# Tuning a nanobody against a HEPN domain-containing protein

The surface this nanobody covers is a mostly helical patch on a HEPN domain-containing protein. It is rich in lysine and arginine, with a few glutamates and some hydrophobic side chains among them.

Target sequence: MDNSLLDYCNEMASITSSYPDLQNRNIVGRAYYHAFHHAKFHLDSRLDWIQTTTKGGVHMQLYSKLKGYDKEVSSITKLNAEKLYSKLNALKKLRTRADYKLESVITKEIANFSIEESKRISELFIEI

Starting nanobody: EVQLVESGGGLVQAGGSLRLSCVASGIDIEDETLAWYRQPPGNERDWVATIQEFSPRYADSVKGRFTVSRDNAKNTLYLQMNSLEPEDTATYYCWDVSYDIWGQGTLVTVSS

Predicted structure:
């Protein structure tokens, strides 16, 4: 998995923009997509996930597996699955706000949190 | 109304210790990502620590000296600060990431 999307987020975060709220919304969205697809790649290819019975799109299926609502289907520990779930869910909440809550302001602190959390998710797979 | 209220700041000698508290109301902190930031006089706000459930992270400048923790039954976030240095002088803020809610801050002054 390459980190080009996360590297791009870091570059955007260092640039002063005439549209800082929009820039921060874009960072939040890109950091989430990096984290989600990084997690899905490693869980699908390294950790031998099997098809869940949980209905819904790709995001809901991944979250259900991590939360253990369907079945334990992976060699990762329950503690590490819970850590991944908490990190991805925090990013997902922020992405939903950035995409759909246009009257709320997305601050630099939120964008920086999204970048760092996305980085930590990638690092967690090195340690599993 | 969601509100975060910090307390526990004050004047302390270098090498001393303080414990900050952040009491939340209007939300349940159990599933929240919470953080401590600090703003030194005349400077920008700096990240100190983040905690998700019971998994903390720390800025390099405070690792080994500060400990963040939570008590979900009391709806309270803590920052235990040990081996304080004059550089730790700042107003300390707690932050709920998802709600983007900040407390009012509590001043910590570390004297030489």
């Amino acid at each position: 998995m390459d980190n080009s999307l996360l590297d791009y987020c870091n570059e955007m975060a260092s640039i002063t923009s005439s549209y800082p709220d929009l820039q921060n919304r874009n960072i939040v969205g890109r950091a989430y997509y990096h984290a989600f697809h990084h997690a899905k790649f490693h869980l699908d290819s390294r950790l031998d996930w099997i098809q869940t019975t949980t209905k819904g799109g790709v995001h809901m299926q991944l979250y259900s597996k991590l939360k253990g609502y369907d079945k334990e289907v992976s060699s990762i520990t329950k503690l590490n699955a819970e850590k991944l779930y908490s990190k991805l869910n925090a990013l997902k909440k922020l992405r939903t706000r950035a995409d759909y809550k246009l009257e709320s302001v997305i601050t630099k602190e939120i964008a920086n949190f999204s970048i760092e959390e996305s980085k930590r998710i990638s690092e967690l797979f090195i340690e599993i | 109304e969601v509100q975060l209220v910090e307390s526990g700041g004050g004047l302390v000698q270098a090498g001393g210790s303080l414990r900050l508290s952040c009491v939340a109301s209007g939300i349940d902190i159990e599933d929240e990502t919470l953080a401590w930031y600090r703003q030194p006089p005349g400077n920008e706000r700096d990240w100190v620590a983040t905690i998700q459930e019971f998994s903390p992270r720390y800025a390099d400048s405070v690792k080994g000296r500060f400990t963040v923790s939570r008590d979900n039954a009391k709806n309270t976030l803590y920052l235990q600060m040990n081996s304080l240095e004059p550089e730790d002088t700042a107003t300390y803020y707690c932050w709920d990431v998802s709600y983007d809610i900040w407390g009012q801050g509590t001043l910590v002054t570390v004297s030489s």

Residues are numbered sequentially along each chain, without an antibody numbering scheme. All structures and binding effects here are computed, not measured, and may be mistaken. Each round mutates the current lead, meaning the best design so far, and is compared with it.

## Round 1: S98D+D100E

Both mutations are in CDR3. In the starting nanobody, Ser98 makes a backbone hydrogen bond to the target's Arg97, while Asp100 forms a salt bridge with that arginine and rests against the target's Ile110.

The modelled interaction gets much weaker, and the starting design remains the current lead. The variant cannot be placed reliably on the target, so its contacts are unknown. Extra negative charge near an arginine sounds attractive, but it helps only if the carboxylates land in suitable positions. This round alone cannot divide the blame between the two mutations.

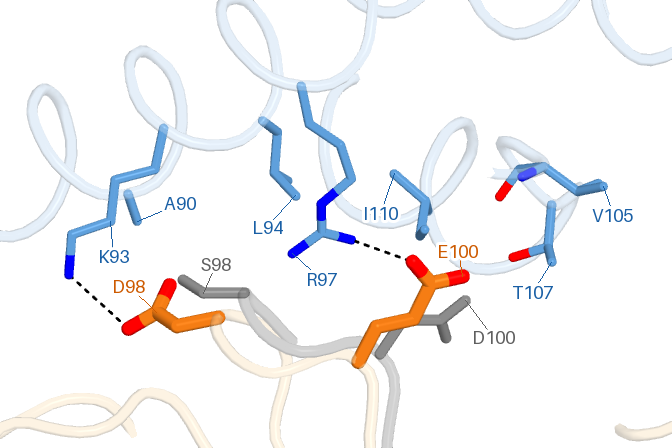
S98D+D100E near the target's Lys93, Arg97 and Ile110, with old side chains in gray, new ones in orange and target residues in blue. Only one of the repeated predictions is pictured each time, with dashes for its possible hydrogen bonds; only those that persist from model to model count as bonds in the text.

## Round 2: S98R

This time only the nanobody's Ser98 changes, the residue whose backbone bonds to the target's Arg97. It becomes a long, positively charged arginine.

The mutation is predicted to be tolerated, with no real gain, so the current lead stays. Arg98 lies against the target's Lys93, bringing two positive charges close, and the backbone bond is no longer seen. Contact between the long side chains may roughly offset those costs.

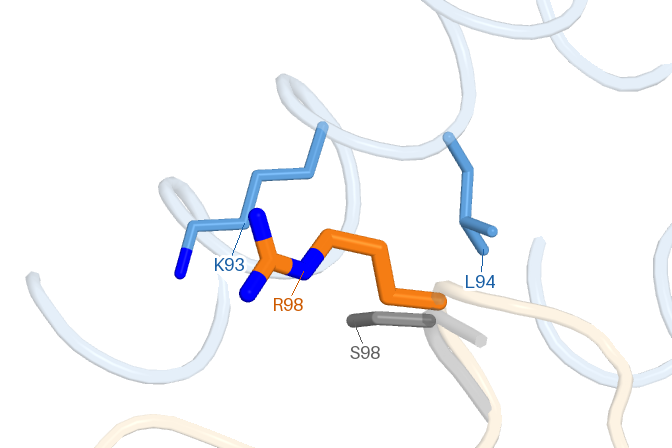
S98R beside the target's Lys93 and Leu94.

## Round 3: S98D

Ser98, with its backbone bond to the target's Arg97, now becomes aspartate while the nanobody's Asp100 is left alone.

On its own, S98D is predicted to be damaging, and it is dropped. No dependable binding geometry emerges. One possibility is that a short carboxylate sits poorly by the target's Leu94 and the hydrocarbon stem of Lys93. The loss is smaller than in round 1, which suggests that D100E added harm of its own there.

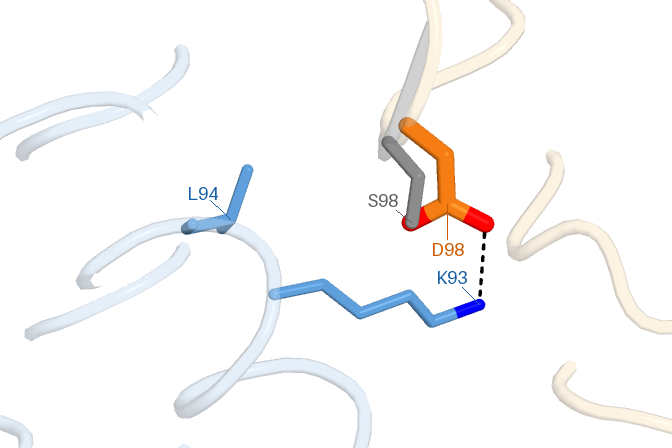
S98D with the target's Lys93 and Leu94.

## Round 4: Y99M

Tyr99, in the nanobody's CDR3, only grazes the target's Arg97. Methionine replaces its aromatic ring with a flexible, nonpolar chain.

The modelled interaction gets stronger, and Y99M becomes part of the current lead. Met99 makes just as little contact with Arg97, so its contacts don't explain the gain. An effect on loop shape is possible: in models of the new lead, Ser98 leans on the target's Lys93, and Asp100 keeps its Ile110 contact without a clear salt bridge.

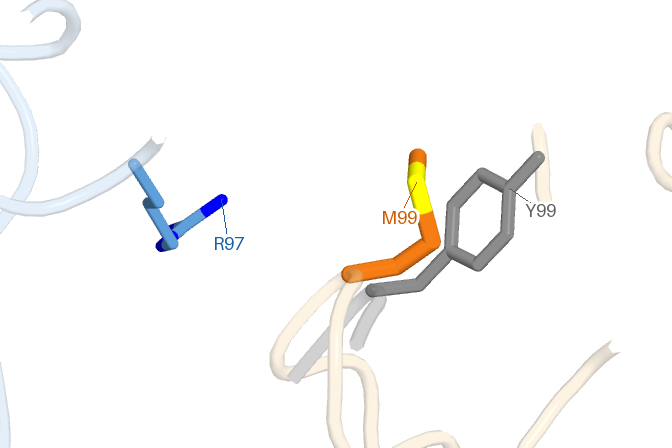
Y99M next to the target's Arg97.

## Round 5: T33L

In CDR1, the nanobody's Thr33 sits against the target's Phe113. Leucine is larger and fully hydrophobic.

This is predicted to be severely damaging and is not kept. The model finds no convincing arrangement of the complex. A hydrophobic partner should suit a phenylalanine, so shape is the likelier problem. Threonine branches at the beta carbon, right beside the backbone, whereas leucine carries its bulk one carbon farther out.

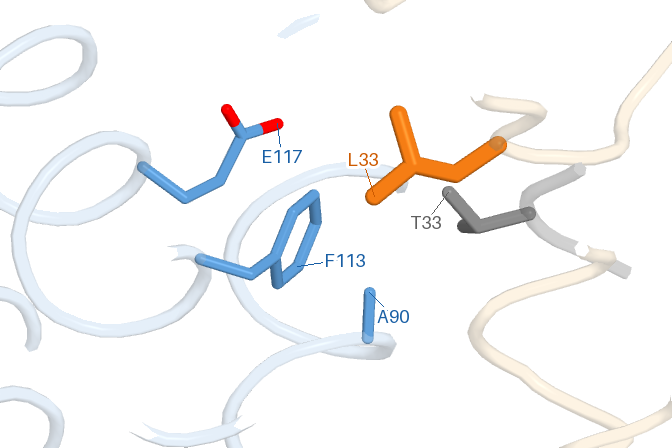
T33L among the target's Ala90, Phe113 and Glu117.

## Round 6: V97W

Val97 in CDR3 nestles against the target's Leu94 and Phe113, a hydrophobic spot amid the charges. The mutation puts tryptophan there.

With this change the modelled interaction becomes far weaker, so Val97 stays. No trustworthy placement is found. The indole ring is probably too big for the space valine fills and may hold the rest of the loop away from the target.

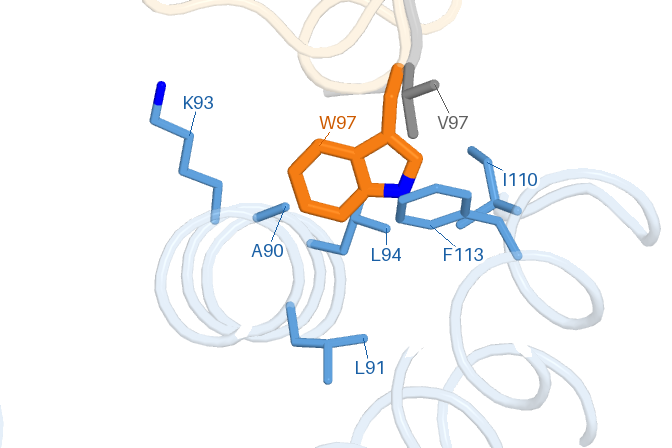
V97W laid onto the earlier design's pose, near the target's Ala90, Leu94, Ile110 and Phe113.

## Round 7: W95H

The nanobody's Trp95, at the base of CDR3, lies across the target's Glu109 and Ile110. Histidine keeps an aromatic ring but is smaller and more polar.

The prediction is that W95H is highly damaging, and the current lead is unchanged. The variant's position on the target is uncertain. Tryptophan's broad face can cover both the isoleucine and the nonpolar part of the glutamate, and histidine probably cannot replace that coverage.

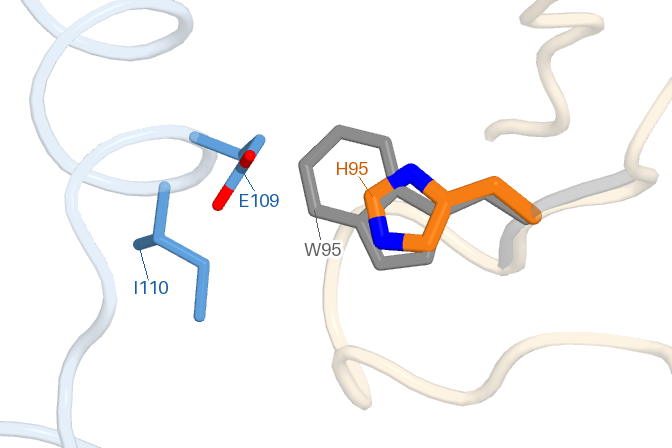
W95H overlaid on the earlier design's pose, with the target's Glu109 and Ile110.

## Round 8: T50G+S98G

Two nanobody side chains are removed together. Thr50 in CDR2 just brushes the target's Phe113, and Ser98 leans on the target's Lys93.

The modelled interaction weakens sharply, and neither mutation is carried forward. There is no reliable complex to inspect. Glycine removes contact surface and frees the backbone, which could make either region more costly to hold in a binding shape. Either mutation, or both, could be responsible.

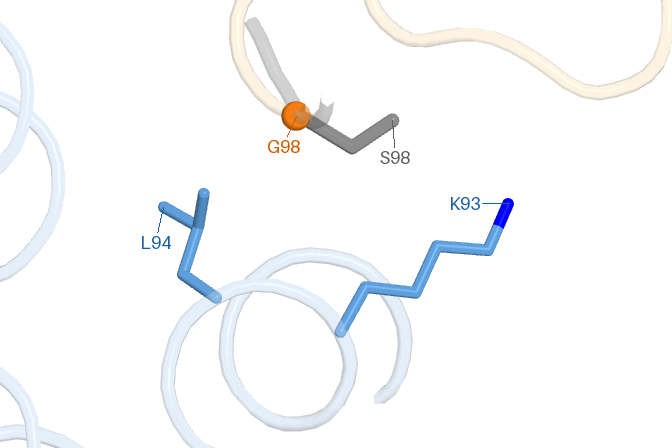
S98G placed on the earlier design's pose, beside the target's Lys93 and Leu94.

## Round 9: D31W

Asp31 in CDR1 lies at the edge of the interface, with only a glancing contact to the target's Lys93. It becomes tryptophan.

The swap is predicted to be damaging, so the current lead keeps Asp31. Trp31 finds no consistent partner on the target. The mutation may give up a loose electrostatic attraction to the lysine while gaining no buried surface in return.

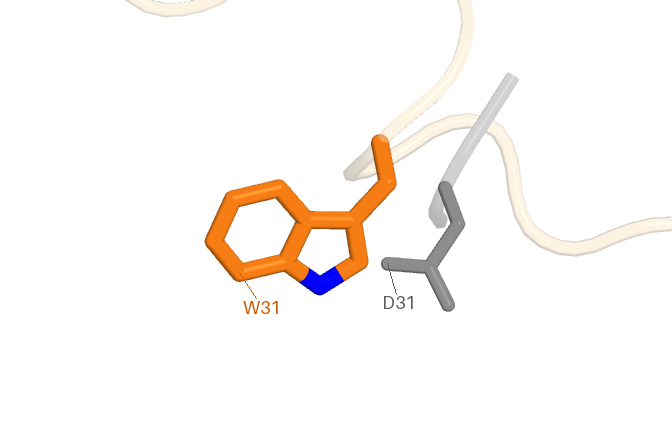
D31W, with no target residue close enough to be drawn.

## Round 10: F54N

The nanobody's Phe54, in CDR2, rests on the target's Leu79 and Glu82. Asparagine is much smaller and polar.

F54N is predicted to be tolerated, though without an advantage, and is not adopted. Asn54 makes no lasting contact with the target. Since losing the ring's contacts changes so little, they probably contribute little in the first place.

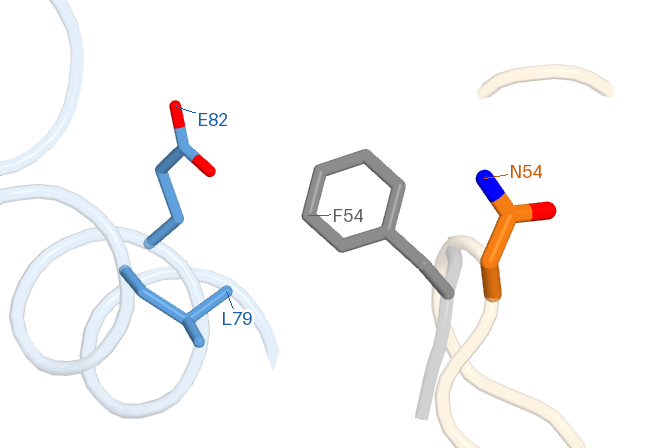
F54N near the target's Leu79 and Glu82.

## Round 11: D100L

Asp100 in CDR3 touches the target's Ile110 in the current lead. Leucine has a similar branching pattern but no charge.

A much weaker modelled interaction follows, and Asp100 is retained. The variant has no well-defined position on the target. Although leucine looks like a natural partner for isoleucine, the aspartate may matter for its attraction to the nearby target Arg97 or for shaping the loop. Round 1 hints that even the longer glutamate is a poor substitute.

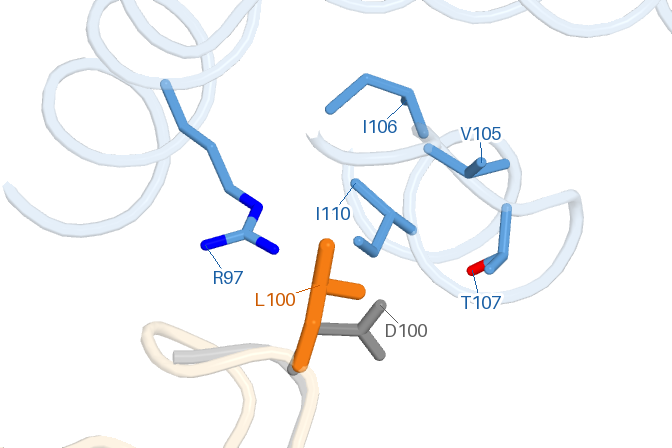
D100L laid onto the earlier design's pose, with the target's Arg97, Val105, Thr107 and Ile110.

## Round 12: V97L

Back at the nanobody's Val97, which meets the target's Leu94 and Phe113, leucine adds just one carbon and moves the branch outward.

Even this small change is predicted to be very damaging, and it is discarded. The complex again cannot be modelled with confidence. Together with V97W, this suggests a snug site where valine's size and shape matter as much as its hydrophobicity.

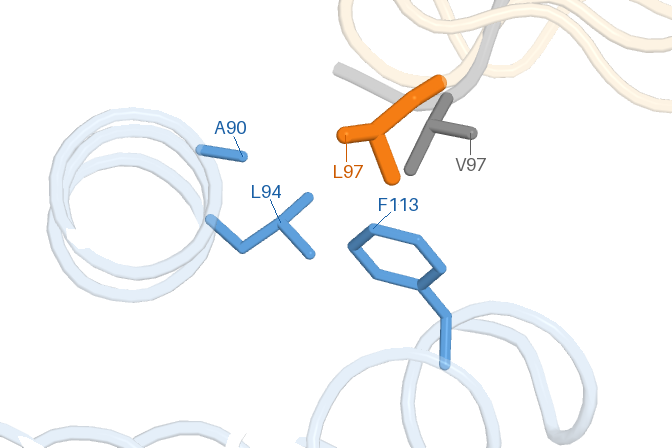
V97L against the target's Ala90, Leu94 and Phe113.

## Round 13: F54W

Phe54, the nanobody's contact with the target's Leu79 and Glu82, now becomes the larger aromatic tryptophan.

The modelled interaction is essentially unchanged, and the current lead keeps phenylalanine. Trp54 does not settle against any target residue. With small polar and large aromatic replacements both tolerated, this position looks peripheral.

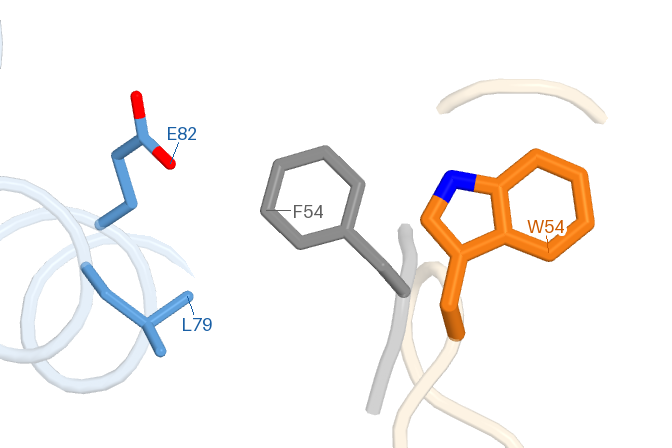
F54W with the target's Leu79 and Glu82.

## Round 14: R57G

Arg57 in CDR2 has mixed surroundings. It forms a salt bridge with the target's Glu117 and lies along Arg120, but its charge is also close to the positive Lys87 and Arg120. Glycine removes the whole side chain.

The modelled interaction gets weaker, so R57G is set aside. Gly57 has no stable contact with the target. Elsewhere, the nanobody's Trp47 meets the target's Arg120 and its Gln52 settles against Ser86, while its Phe54 leaves Leu79. Relief from charge repulsion apparently does not make up for the lost salt bridge and contact surface.

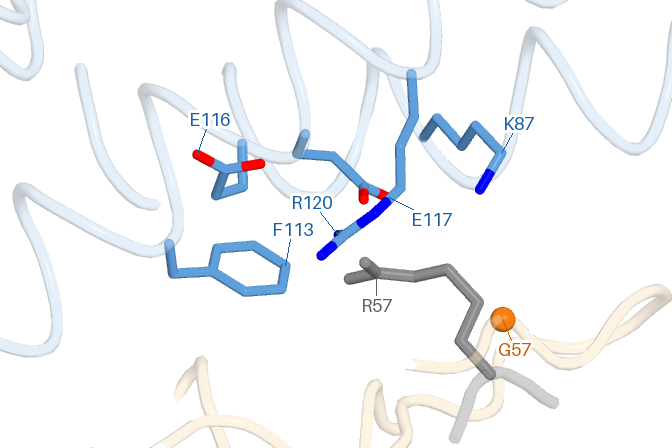
R57G near the target's Lys87, Glu117 and Arg120.

## Round 15: S98V

The nanobody's Ser98, resting on the target's Lys93, is replaced by valine, which is compact, nonpolar and beta-branched.

S98V is predicted to be advantageous and joins Y99M in the current lead. Val98 touches the target's Ala90 as well as Lys93, and its backbone hydrogen bonds to Arg97. The nanobody's Phe54 loses contact with the target's Leu79.

Valine probably suits the nonpolar surface of the alanine and the lysine stem, and it may steady the backbone. That reading fits the other variants: arginine offers a hydrocarbon stem but an unhelpful charge, while aspartate and glycine offer little hydrophobic contact.

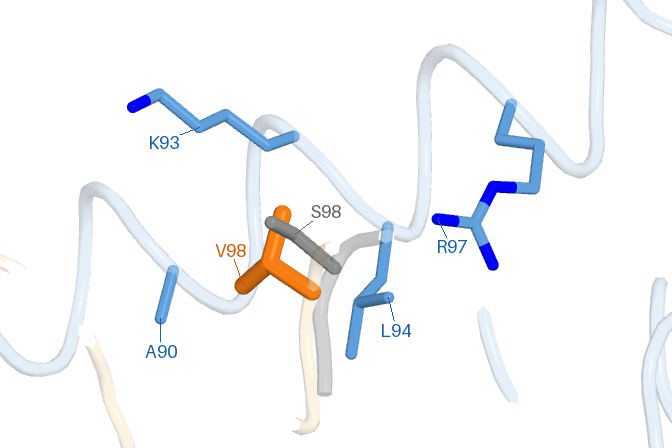
S98V among the target's Ala90, Lys93, Leu94 and Arg97.

## Round 16: T33I+R57Y

The nanobody's Thr33, against the target's Phe113, becomes isoleucine. Its Arg57, which pairs with the target's Glu117 and lies on Arg120 near Lys87, becomes tyrosine.

Together they make the modelled interaction stronger, and both enter the current lead. Ile33 keeps the Phe113 contact. Tyr57 still lies along Arg120 and now hydrogen bonds to Lys87, while the nanobody's Gln52 gains a hydrogen bond to the target's Ser86.

Isoleucine preserves threonine's beta branch, which may explain why it is accommodated where leucine was not. Tyrosine gives up the salt bridge but supplies a broad surface without repelling the basic residues. Neither mutation is tested alone, so the credit belongs to the pair.

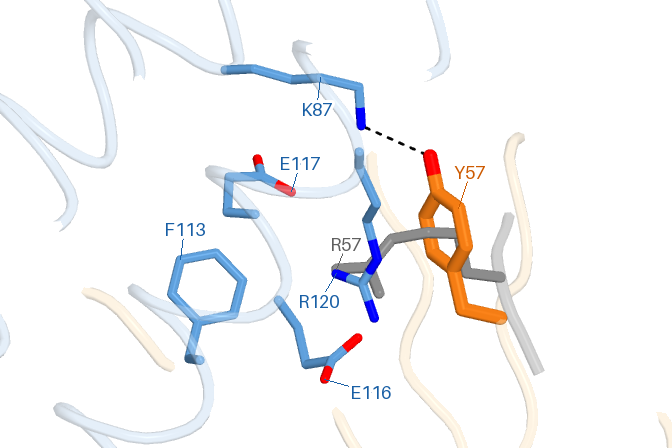
R57Y with the target's Lys87, Glu117 and Arg120.

## Round 17: S55N+Y57L

Both positions are in the nanobody's CDR2. Ser55 makes only faint contact with the target's Lys83, while Tyr57 bonds to the target's Lys87 and rests on Arg120.

This combination is predicted to be strongly damaging and is not kept. No credible binding arrangement is obtained. Leucine lacks tyrosine's hydroxyl and flat ring, which could account for the loss, but Asn55 may also disturb the loop.

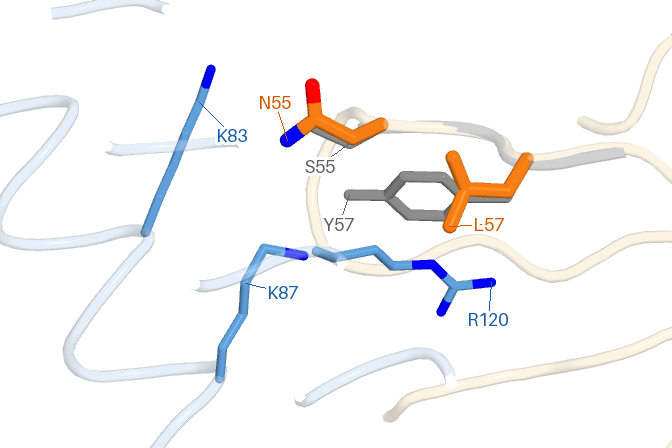
S55N+Y57L overlaid on the earlier design's pose, near the target's Lys83, Lys87 and Arg120.

## Round 18: Y57D

The nanobody's Tyr57, with its contacts to the target's Lys87 and Arg120, becomes a short, negatively charged aspartate.

The result is a weaker modelled interaction, and Tyr57 stays. Asp57 forms a salt bridge with Lys87, but it sits near the target's negative Glu117 and no longer covers Arg120.

The rest of the interface shifts too. The nanobody's Ile33 moves from the target's Phe113 to Ala90, its Trp47 meets Arg120, and its Gln52 presses on Ser86. Its Tyr37 loses the target's Glu109, and its Glu44 loses a salt bridge with Lys108. The new ion pair seems too little to pay for the repulsion and rearrangement.

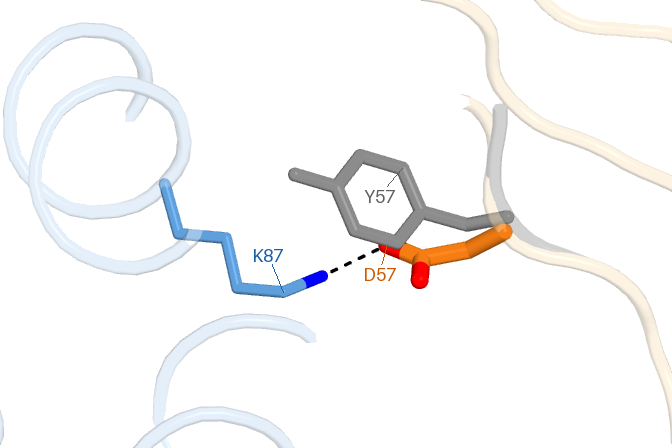
Y57D by the target's Lys87, with the old binder laid onto the new pose.

## What this target wants from a binder

The best design is the lead from round 16, carrying T33I+R57Y+S98V+Y99M. Its modelled interaction is much stronger than that of the starting nanobody, though confidence in the predicted interface is only moderate.

Final nanobody: EVQLVESGGGLVQAGGSLRLSCVASGIDIEDEILAWYRQPPGNERDWVATIQEFSPYYADSVKGRFTVSRDNAKNTLYLQMNSLEPEDTATYYCWDVVMDIWGQGTLVTVSS

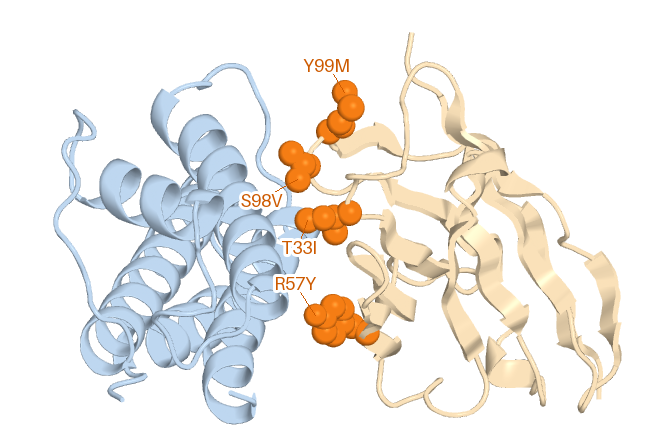
The whole final complex, with the target in pale blue, the nanobody in pale orange and side chains that differ from the start as orange spheres.

The predictions favor a closely fitted hydrophobic center. The nanobody's Ile33 and Val97, both beta-branched, meet the target's Phe113, and its broad Trp95 covers the target's Glu109 and Ile110. In the rest of CDR3, they favor a compact nonpolar Val98 against the target's Lys93, with its backbone bonded to Arg97, and a short acidic Asp100 beside the target's Ile110. Methionine is preferred to tyrosine at nanobody position 99, for reasons the contacts leave open.

On the charged side of the patch, the favored design uses neutral hydrogen bonders: Tyr57 for the target's Lys87 and Arg120, and Gln52 for its Ser86, Lys87 and Glu117. The framework adds Tyr37 and Trp102 against the target's Glu109, and Glu44 paired with its Lys108. Gln52 and these framework residues were never mutated, so their importance is untested. Nanobody position 54 appears permissive.

The predictions argue against leucine at nanobody positions 33, 97 and 100, tryptophan at 31 or 97, histidine at 95, and glycine at 57. They also argue against adding aspartate at 57 or 98 simply because a lysine is nearby. On this basic surface, they favor side chains that fit the available space and lie along the target's lysines and arginines over ones that merely oppose their charge.